Researcher: The target is a stress-response A/B barrel domain-containing protein from Actinomycetes. The site is mostly helical, and the binder is an antibody Fv.

Target: MLEHYVLFAAAEGRDADLETALAEFTDAIAGDCAALHEISWGRNINPSGLQRGFGHGCLARLDDDGLSQYWDHPAHQRLLGQLDELCSERFAMDHHSGIATAATNLETPTTRSTR

Starting design: VH: EVQLVESGGGLVQPGGSLRLSCAASGFTLEYFRMNWVRQAPGKGLEWVGEIRISVYGDTTHYAESVKGRFTISRDDSKNSLYLQMNSLKTEDTAVYYCARVQYPEGSSERGGRVLDPWGQGTTVTVSS VL: DIVMTQTPLSLSVTPGQPASISCKSSQSLVSSLGNNFLNWVLQKPGQSPQRLIYEASKRASGVPDRFSGSGSGTDFTLKISRVEAEDVGVYYCMQSFGLITFGQGTKLEIK

Predicted complex (target, then binder):
Amino acid sequence: MLEHYVLFAAAEGRDADLETALAEFTDAIAGDCAALHEISWGRNINPSGLQRGFGHGCLARLDDDGLSQYWDHPAHQRLLGQLDELCSERFAMDHHSGIATAATNLETPTTRSTR
Amino acid sequence: EVQLVESGGGLVQPGGSLRLSCAASGFTLEYFRMNWVRQAPGKGLEWVGEIRISVYGDTTHYAESVKGRFTISRDDSKNSLYLQMNSLKTEDTAVYYCARVQYPEGSSERGGRVLDPWGQGTTVTVSS
Amino acid sequence: DIVMTQTPLSLSVTPGQPASISCKSSQSLVSSLGNNFLNWVLQKPGQSPQRLIYEASKRASGVPDRFSGSGSGTDFTLKISRVEAEDVGVYYCMQSFGLITFGQGTKLEIK
């Protein structure tokens, strides 16, 4: 699986518009993109103050080679055009899913974040 | 196949008016910023103007050379873009292209705005 | 408006040799995240323009790896490591940081 993360910093006064855009996007692409297995979005509710201005996020789980199909999907292309108006900053991270083993992976799960 | 096809070019006298059309196929025009770009005979590319996506208003911007004379509009139900040209001058003689703003895979968080595709162009000749 | 200045305006190259085109902007094209809103566009003879490079250094899909872009801020370069006959045409730099503007174009010919 490819784990595709995006964090959004909404432009001043545009939080509600950004939330509408993310809701419409996730509704439109869910079940309409064969490479997409799961998608969710939400407000950043991290209590630690490490938000750094990123008030929203979106997580997509894709086939390992699924990014091109996801990227070119009409709903995603629409979102990119909306984000160009709605966001001051975006931050993205992609990684492949790893195989977790209980004995090997316990040394330092992401203790810096709440998750 | 993603395509743009311009039409409506022709010969017009100075001070006249002309309306160009740009028909989109293979994608939903509503979701994209669109541009007009022109090229005078034997010259380089000159940006004419843009229209943004309609959900946040059809905000338009124009090059100084055409501001107040040209108007860009869109009809998303017809998947079409338009350029209304008024008070035409001989300097407006050019091939006119429409072009879509695209965000290619691997573009930055703000997106690397590229123009893709371009149409084939339609020729406007302003001559007495 | 952001003024884009290309040099040279014309370039004649022996096949298999490198070519280099410079583009300067009147103001910085770099975002707060370090991304450059600079594109290269190619217009082959008798054709519509086509995308070549975006974000200063990223090749568009289908563009051969002999094309490379570099630079940041106000100074940008397009390089062709080995020029081929199919590379003839006019190369434009284009900025999308503000309202779009183009350089004057550089005509590439084979000698």

Modeller: Structures and outcomes here are all computed, with nothing measured. H: and L: mark heavy- and light-chain residues, numbered sequentially along each chain; target residues have no prefix.

Researcher: Take tyrosine in place of H:Phe32, which touches Gln77, and glutamate in place of H:Pro104, whose backbone hydrogen-bonds to Trp71. Would I regret ordering that?

Modeller: Probably; predicted binding gets far worse. No reliable pose emerges, and neither mutation can be blamed alone.

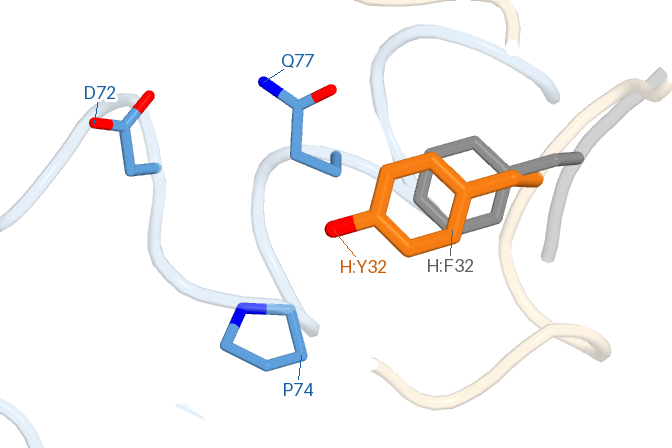
Tyrosine in place of H:Phe32 near Pro74 and Gln77, with the old side chain gray, the new orange and target residues blue. In every panel, a dashed line is a polar contact in that particular model; only those that persist from model to model count as bonds in the text.

Researcher: Classify phenylalanine in place of H:Tyr31, which lies against Arg78, with lysine in place of H:Ser108, which grazes Arg90.

Modeller: Detrimental, by prediction. The pose is too uncertain to show why.

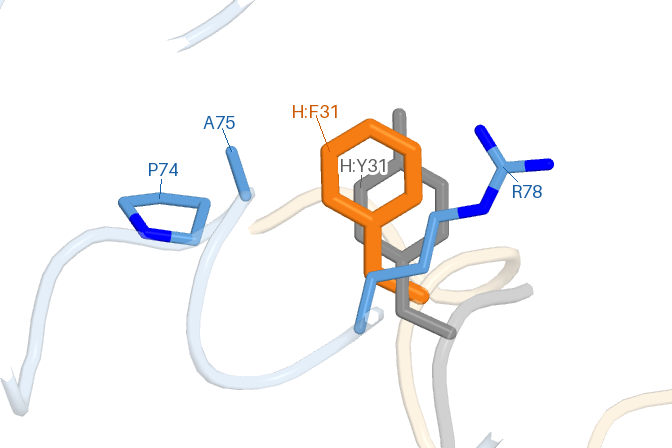
Phenylalanine in place of H:Tyr31, near Pro74, Ala75 and Arg78.

Researcher: H:Arg33 forms salt bridges with Asp84 and Glu85. Does tryptophan in its place lose affinity?

Modeller: No, predicted affinity rises greatly, making this the incumbent, the design that subsequent mutations build on. Tryptophan rests on Gly81 and hydrogen-bonds to its backbone; glycine, lacking a side chain, probably leaves room for the ring. The pose shifts: H:Tyr31 reaches Pro74, H:Ser54 bonds to Glu85 and H:Val55 meets Asp17, while H:Tyr56 leaves Gln82, Glu85 and Leu86.

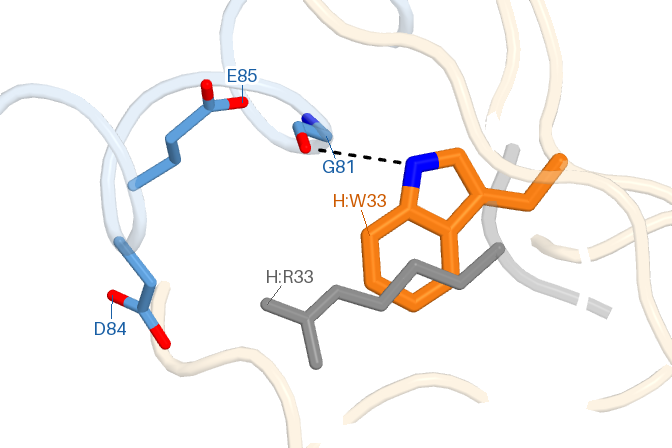
Tryptophan in place of H:Arg33, near Gly81, Asp84 and Glu85.

Researcher: Is binding preserved, improved or reduced with isoleucine in place of H:Tyr31, which now covers Pro74, Ala75 and Arg78?

Modeller: Sharply reduced, in the model. Isoleucine misses Ala75, and H:Ser54 loses its bond to Glu85, though H:Tyr56 regains contact there. A broad ring seems to span this patch better.

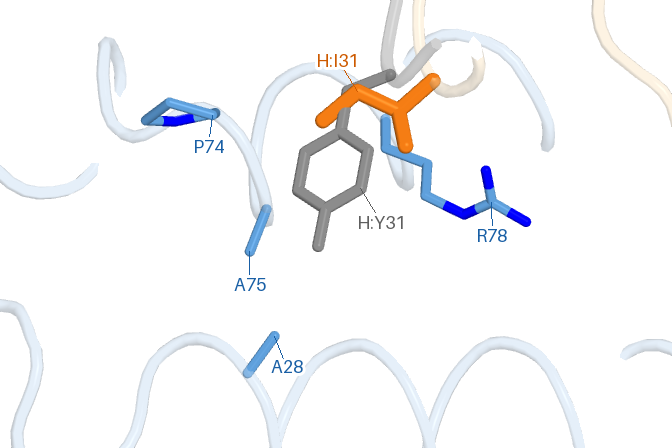
Isoleucine in place of H:Tyr31, near Pro74, Ala75 and Arg78.

Researcher: Consider arginine in place of H:Glu105, glycine in place of H:Ser108 and aspartate in place of H:Arg110. H:Glu105 touches Leu67 and Trp71 and hydrogen-bonds to Ser68; H:Ser108 contacts Trp71 and Arg90; H:Arg110 contacts Asp84. Would I regret these?

Modeller: Probably; expected binding is far weaker, with no dependable pose to explain it.

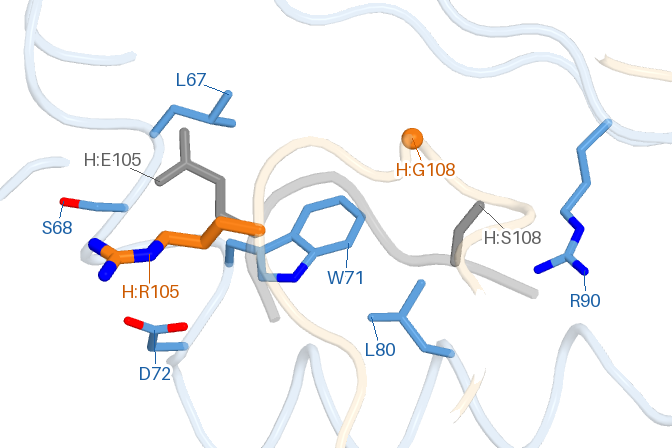
Arginine in place of H:Glu105 and glycine in place of H:Ser108, near Ser68, Trp71 and Arg90.

Researcher: On this incumbent, classify tyrosine in place of H:Phe32, which touches Pro74 and Gln77, plus glutamate in place of H:Pro104, still bonded to Trp71.

Modeller: Strongly detrimental in the prediction, again without a trustworthy pose.

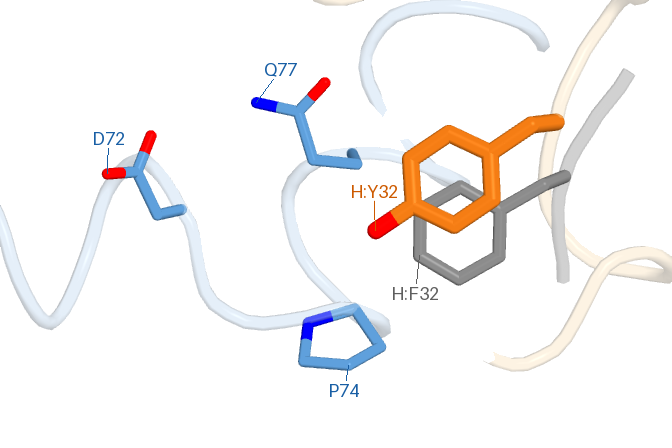
Tyrosine in place of H:Phe32, near Asp72, Pro74 and Gln77.

Researcher: Does methionine in place of H:Gly106, which only brushes Trp71, cost affinity?

Modeller: No, computed affinity is about the same, and the incumbent stays. Methionine lies against Leu67 and Trp71, but that added contact brings no evident gain.

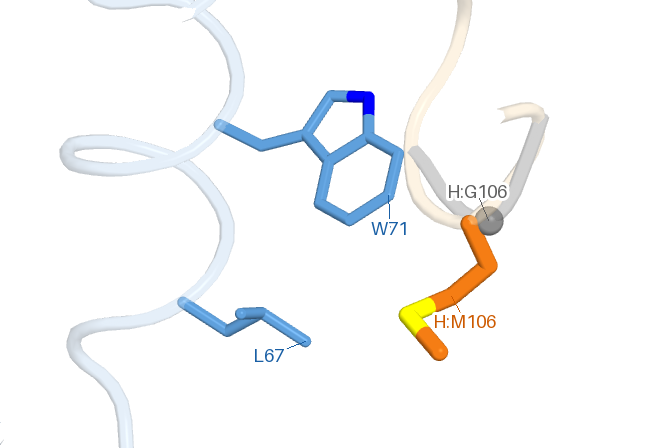
Methionine in place of H:Gly106, near Leu67 and Trp71.

Researcher: Is binding preserved, improved or reduced with valine in place of H:Pro104, the backbone partner of Trp71?

Modeller: Reduced, as modelled. That bond survives, and H:Trp33 and H:Arg52 gain contacts with Asp84. However, H:Ser108 leaves Trp71, and hydrogen bonds from H:Tyr56 to Asp17 and H:Arg110 to Asp84 disappear. Proline's rigidity may hold the loop in shape.

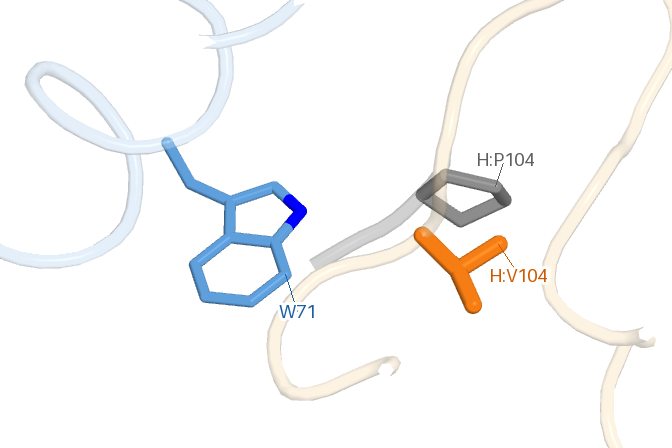
Valine in place of H:Pro104, near Trp71.

Researcher: Would I regret aspartate in place of H:Glu30, which has no consistent contact, with tyrosine in place of H:Phe32, against Pro74 and Gln77?

Modeller: No, predicted binding improves, and this variant becomes the incumbent. Aspartate skims Arg78 and tyrosine keeps the same partners, so the contacts explain little. Tyrosine's acceptance here suggests that glutamate at H:104 was the earlier liability.

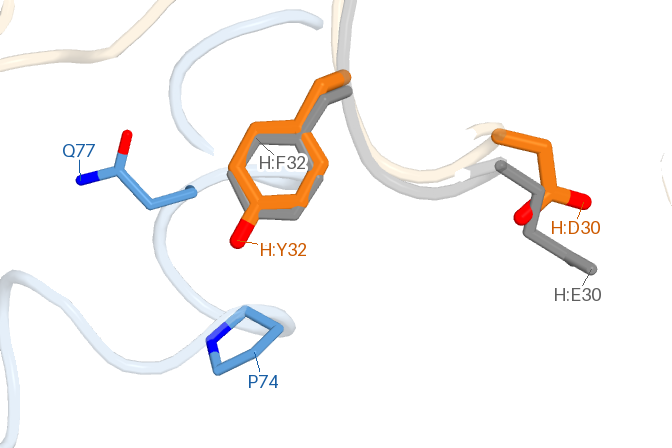
Tyrosine in place of H:Phe32 and aspartate in place of H:Glu30, with Pro74 and Gln77.

Researcher: Classify phenylalanine in place of H:Gln102, arginine in place of H:Glu105 and glycine in place of H:Ser108. The glutamine touches Gln77; the glutamate Leu67, Ser68 and Trp71; the serine Trp71 and Arg90.

Modeller: Enhancing, by prediction, so all three carry forward. Phenylalanine spans Asp72 and Gln77, arginine keeps Leu67 and Trp71 but loses Ser68, and glycine retains only the backbone bond to Arg90. H:Tyr31 leaves Ala75, and H:Tyr32 leaves Pro74. The ring's wider reach may help, but this variant cannot apportion credit.

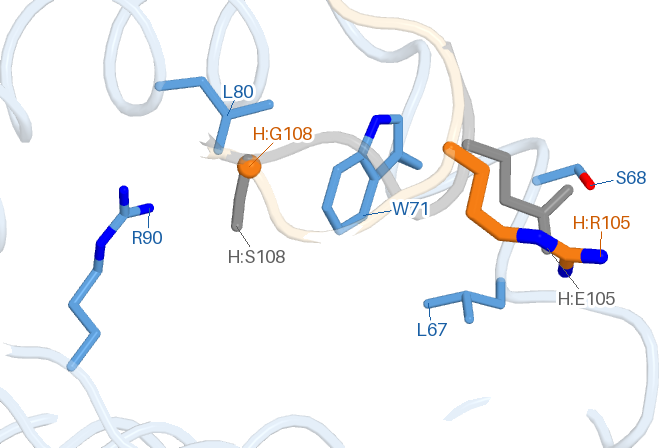
Arginine in place of H:Glu105 and glycine in place of H:Ser108, near Leu67, Trp71 and Arg90.

Researcher: Take histidine in place of H:Ser54, tyrosine in place of H:Pro104 and leucine in place of H:Gly106. Serine hydrogen-bonds to Glu85, and proline to Trp71, which glycine grazes. Does this variant lose affinity?

Modeller: Yes, the predicted loss is large. The pose shifts, both bonds vanish and leucine finds no stable partner, despite new contacts elsewhere with Asp84 and Glu85. The combined bulk may fit poorly.

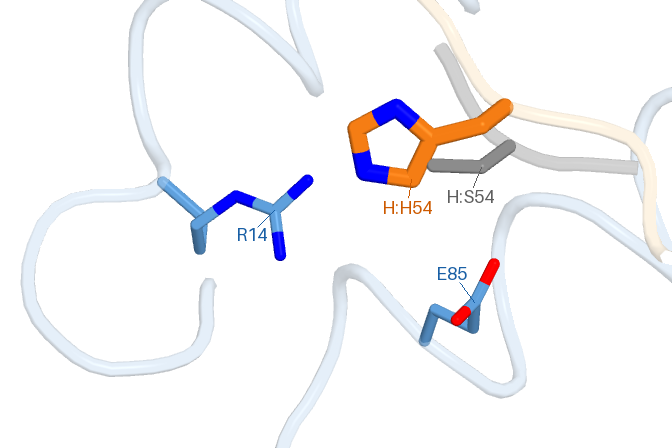
Histidine in place of H:Ser54, near Arg14 and Glu85.

Researcher: With just isoleucine in place of H:Pro104, which bonds to Trp71, is binding preserved, improved or reduced?

Modeller: Greatly reduced, in the model. The backbone bond goes, although H:Trp33 gains Asp84 and H:Arg105 bonds to Ser68. This again suggests that proline shapes the loop.

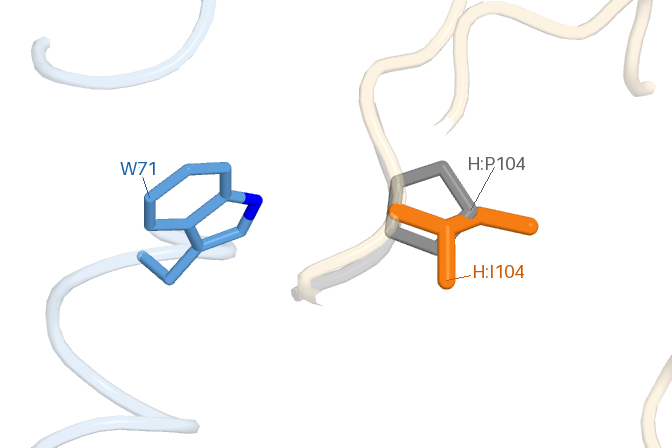
Isoleucine in place of H:Pro104, near Trp71.

Researcher: Consider leucine in place of both H:Ile53 and H:Phe102, with arginine in place of H:Tyr103. Isoleucine contacts Arg78, Gly81 and Gln82; phenylalanine Asp72 and Gln77; tyrosine's ring Leu80 and Gly81. Would I regret that order?

Modeller: Probably; computed binding worsens. H:Leu53 keeps only Gln82, and H:Leu102 only Gln77. H:Arg103 leaves Gly81 and forms a salt bridge with Asp84, while H:Arg110 loses its own and H:Trp33 loses its Gly81 bond. Thinner packing around Gly81 may contribute.

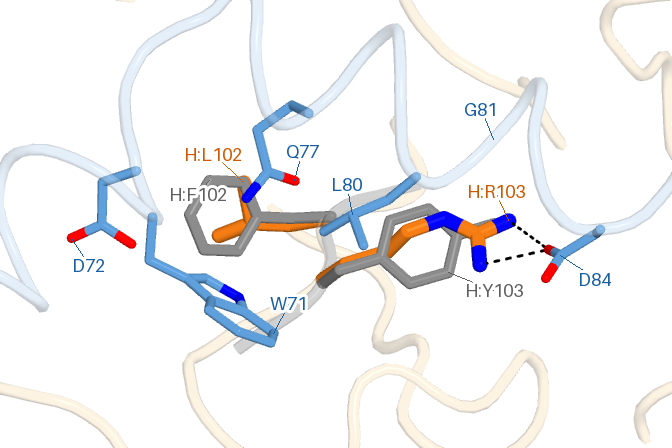
Arginine in place of H:Tyr103 and leucine in place of H:Phe102, near Gln77, Gly81 and Asp84.

Researcher: Classify glutamine in place of H:Phe102, which sits against Asp72 and Gln77.

Modeller: Detrimental to predicted affinity. Glutamine hardly reaches either residue. This isolates a benefit from phenylalanine, probably its broad packing surface.

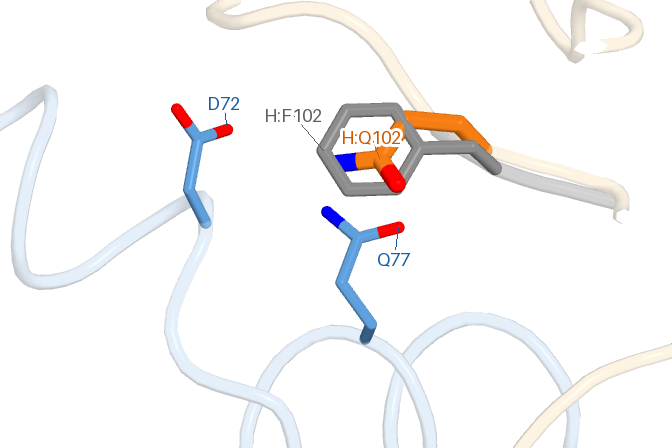
Glutamine in place of H:Phe102, near Asp72 and Gln77.

Researcher: Is affinity lost with leucine in place of H:Pro104, bonded to Trp71, and threonine in place of H:Arg110, salt-bridged to Asp84?

Modeller: Yes, modelled affinity falls steeply. Both interactions go, and threonine touches Arg90 instead. H:Ser54 and H:Gly108 lose their hydrogen bonds, while other residues gain Asp84 and Glu85. Loop shape and charge pairing may both matter.

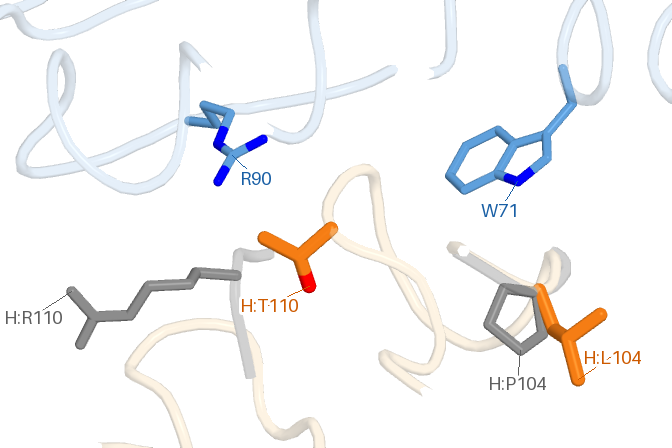
Threonine in place of H:Arg110 and leucine in place of H:Pro104, near Trp71 and Arg90, with the old binder overlaid on the new pose.

Researcher: Take histidine in place of H:Tyr103, which covers Leu80 and Gly81, and isoleucine in place of H:Pro104, bonded to Trp71. Is binding preserved, improved or reduced?

Modeller: Much reduced, by prediction. Histidine misses Gly81, isoleucine loses the Trp71 bond, H:Gly108 loses Arg90, and H:Arg113 replaces H:Arg110 at Asp84. Isoleucine alone is already very costly, so histidine's share is unclear.

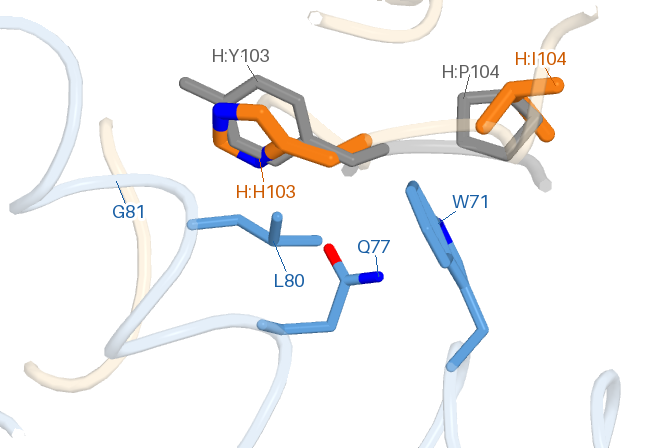
Histidine in place of H:Tyr103 and isoleucine in place of H:Pro104, near Trp71, Leu80 and Gly81.

Researcher: Which design comes out best?

Modeller: The incumbent carrying H:Asp30, H:Tyr32, H:Trp33, H:Phe102, H:Arg105 and H:Gly108. Its interface is confidently modelled, and its predicted binding is far better than the start's.

Final design: VH: EVQLVESGGGLVQPGGSLRLSCAASGFTLDYYWMNWVRQAPGKGLEWVGEIRISVYGDTTHYAESVKGRFTISRDDSKNSLYLQMNSLKTEDTAVYYCARVFYPRGSGERGGRVLDPWGQGTTVTVSS VL: DIVMTQTPLSLSVTPGQPASISCKSSQSLVSSLGNNFLNWVLQKPGQSPQRLIYEASKRASGVPDRFSGSGSGTDFTLKISRVEAEDVGVYYCMQSFGLITFGQGTKLEIK

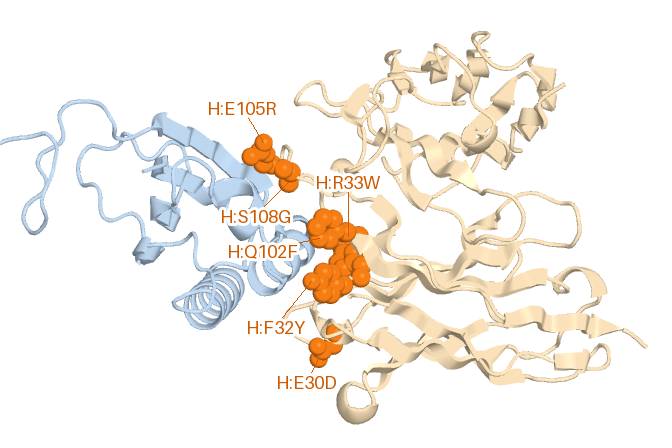
The final complex, with the target pale blue, the binder pale orange and side chains that differ from the start as orange spheres.

Researcher: What does this target want from a binder?

Modeller: The predictions favor aromatic rings against its helical surface: H:Trp33 on Gly81, H:Tyr31 on Pro74 and Arg78, and H:Phe102 on Asp72 and Gln77. They also favor proline at H:104, beside Trp71; every variant replacing it fares worse.

H:Ile53 and H:Tyr103 around Gly81 look worth keeping, as do small, polar H:Ser54 at Glu85 and positive H:Arg110 at Asp84, though that evidence comes only from combined mutations. The predictions argue against trading the rings for smaller or charged side chains, and against assuming that an extra contact or salt bridge means tighter binding.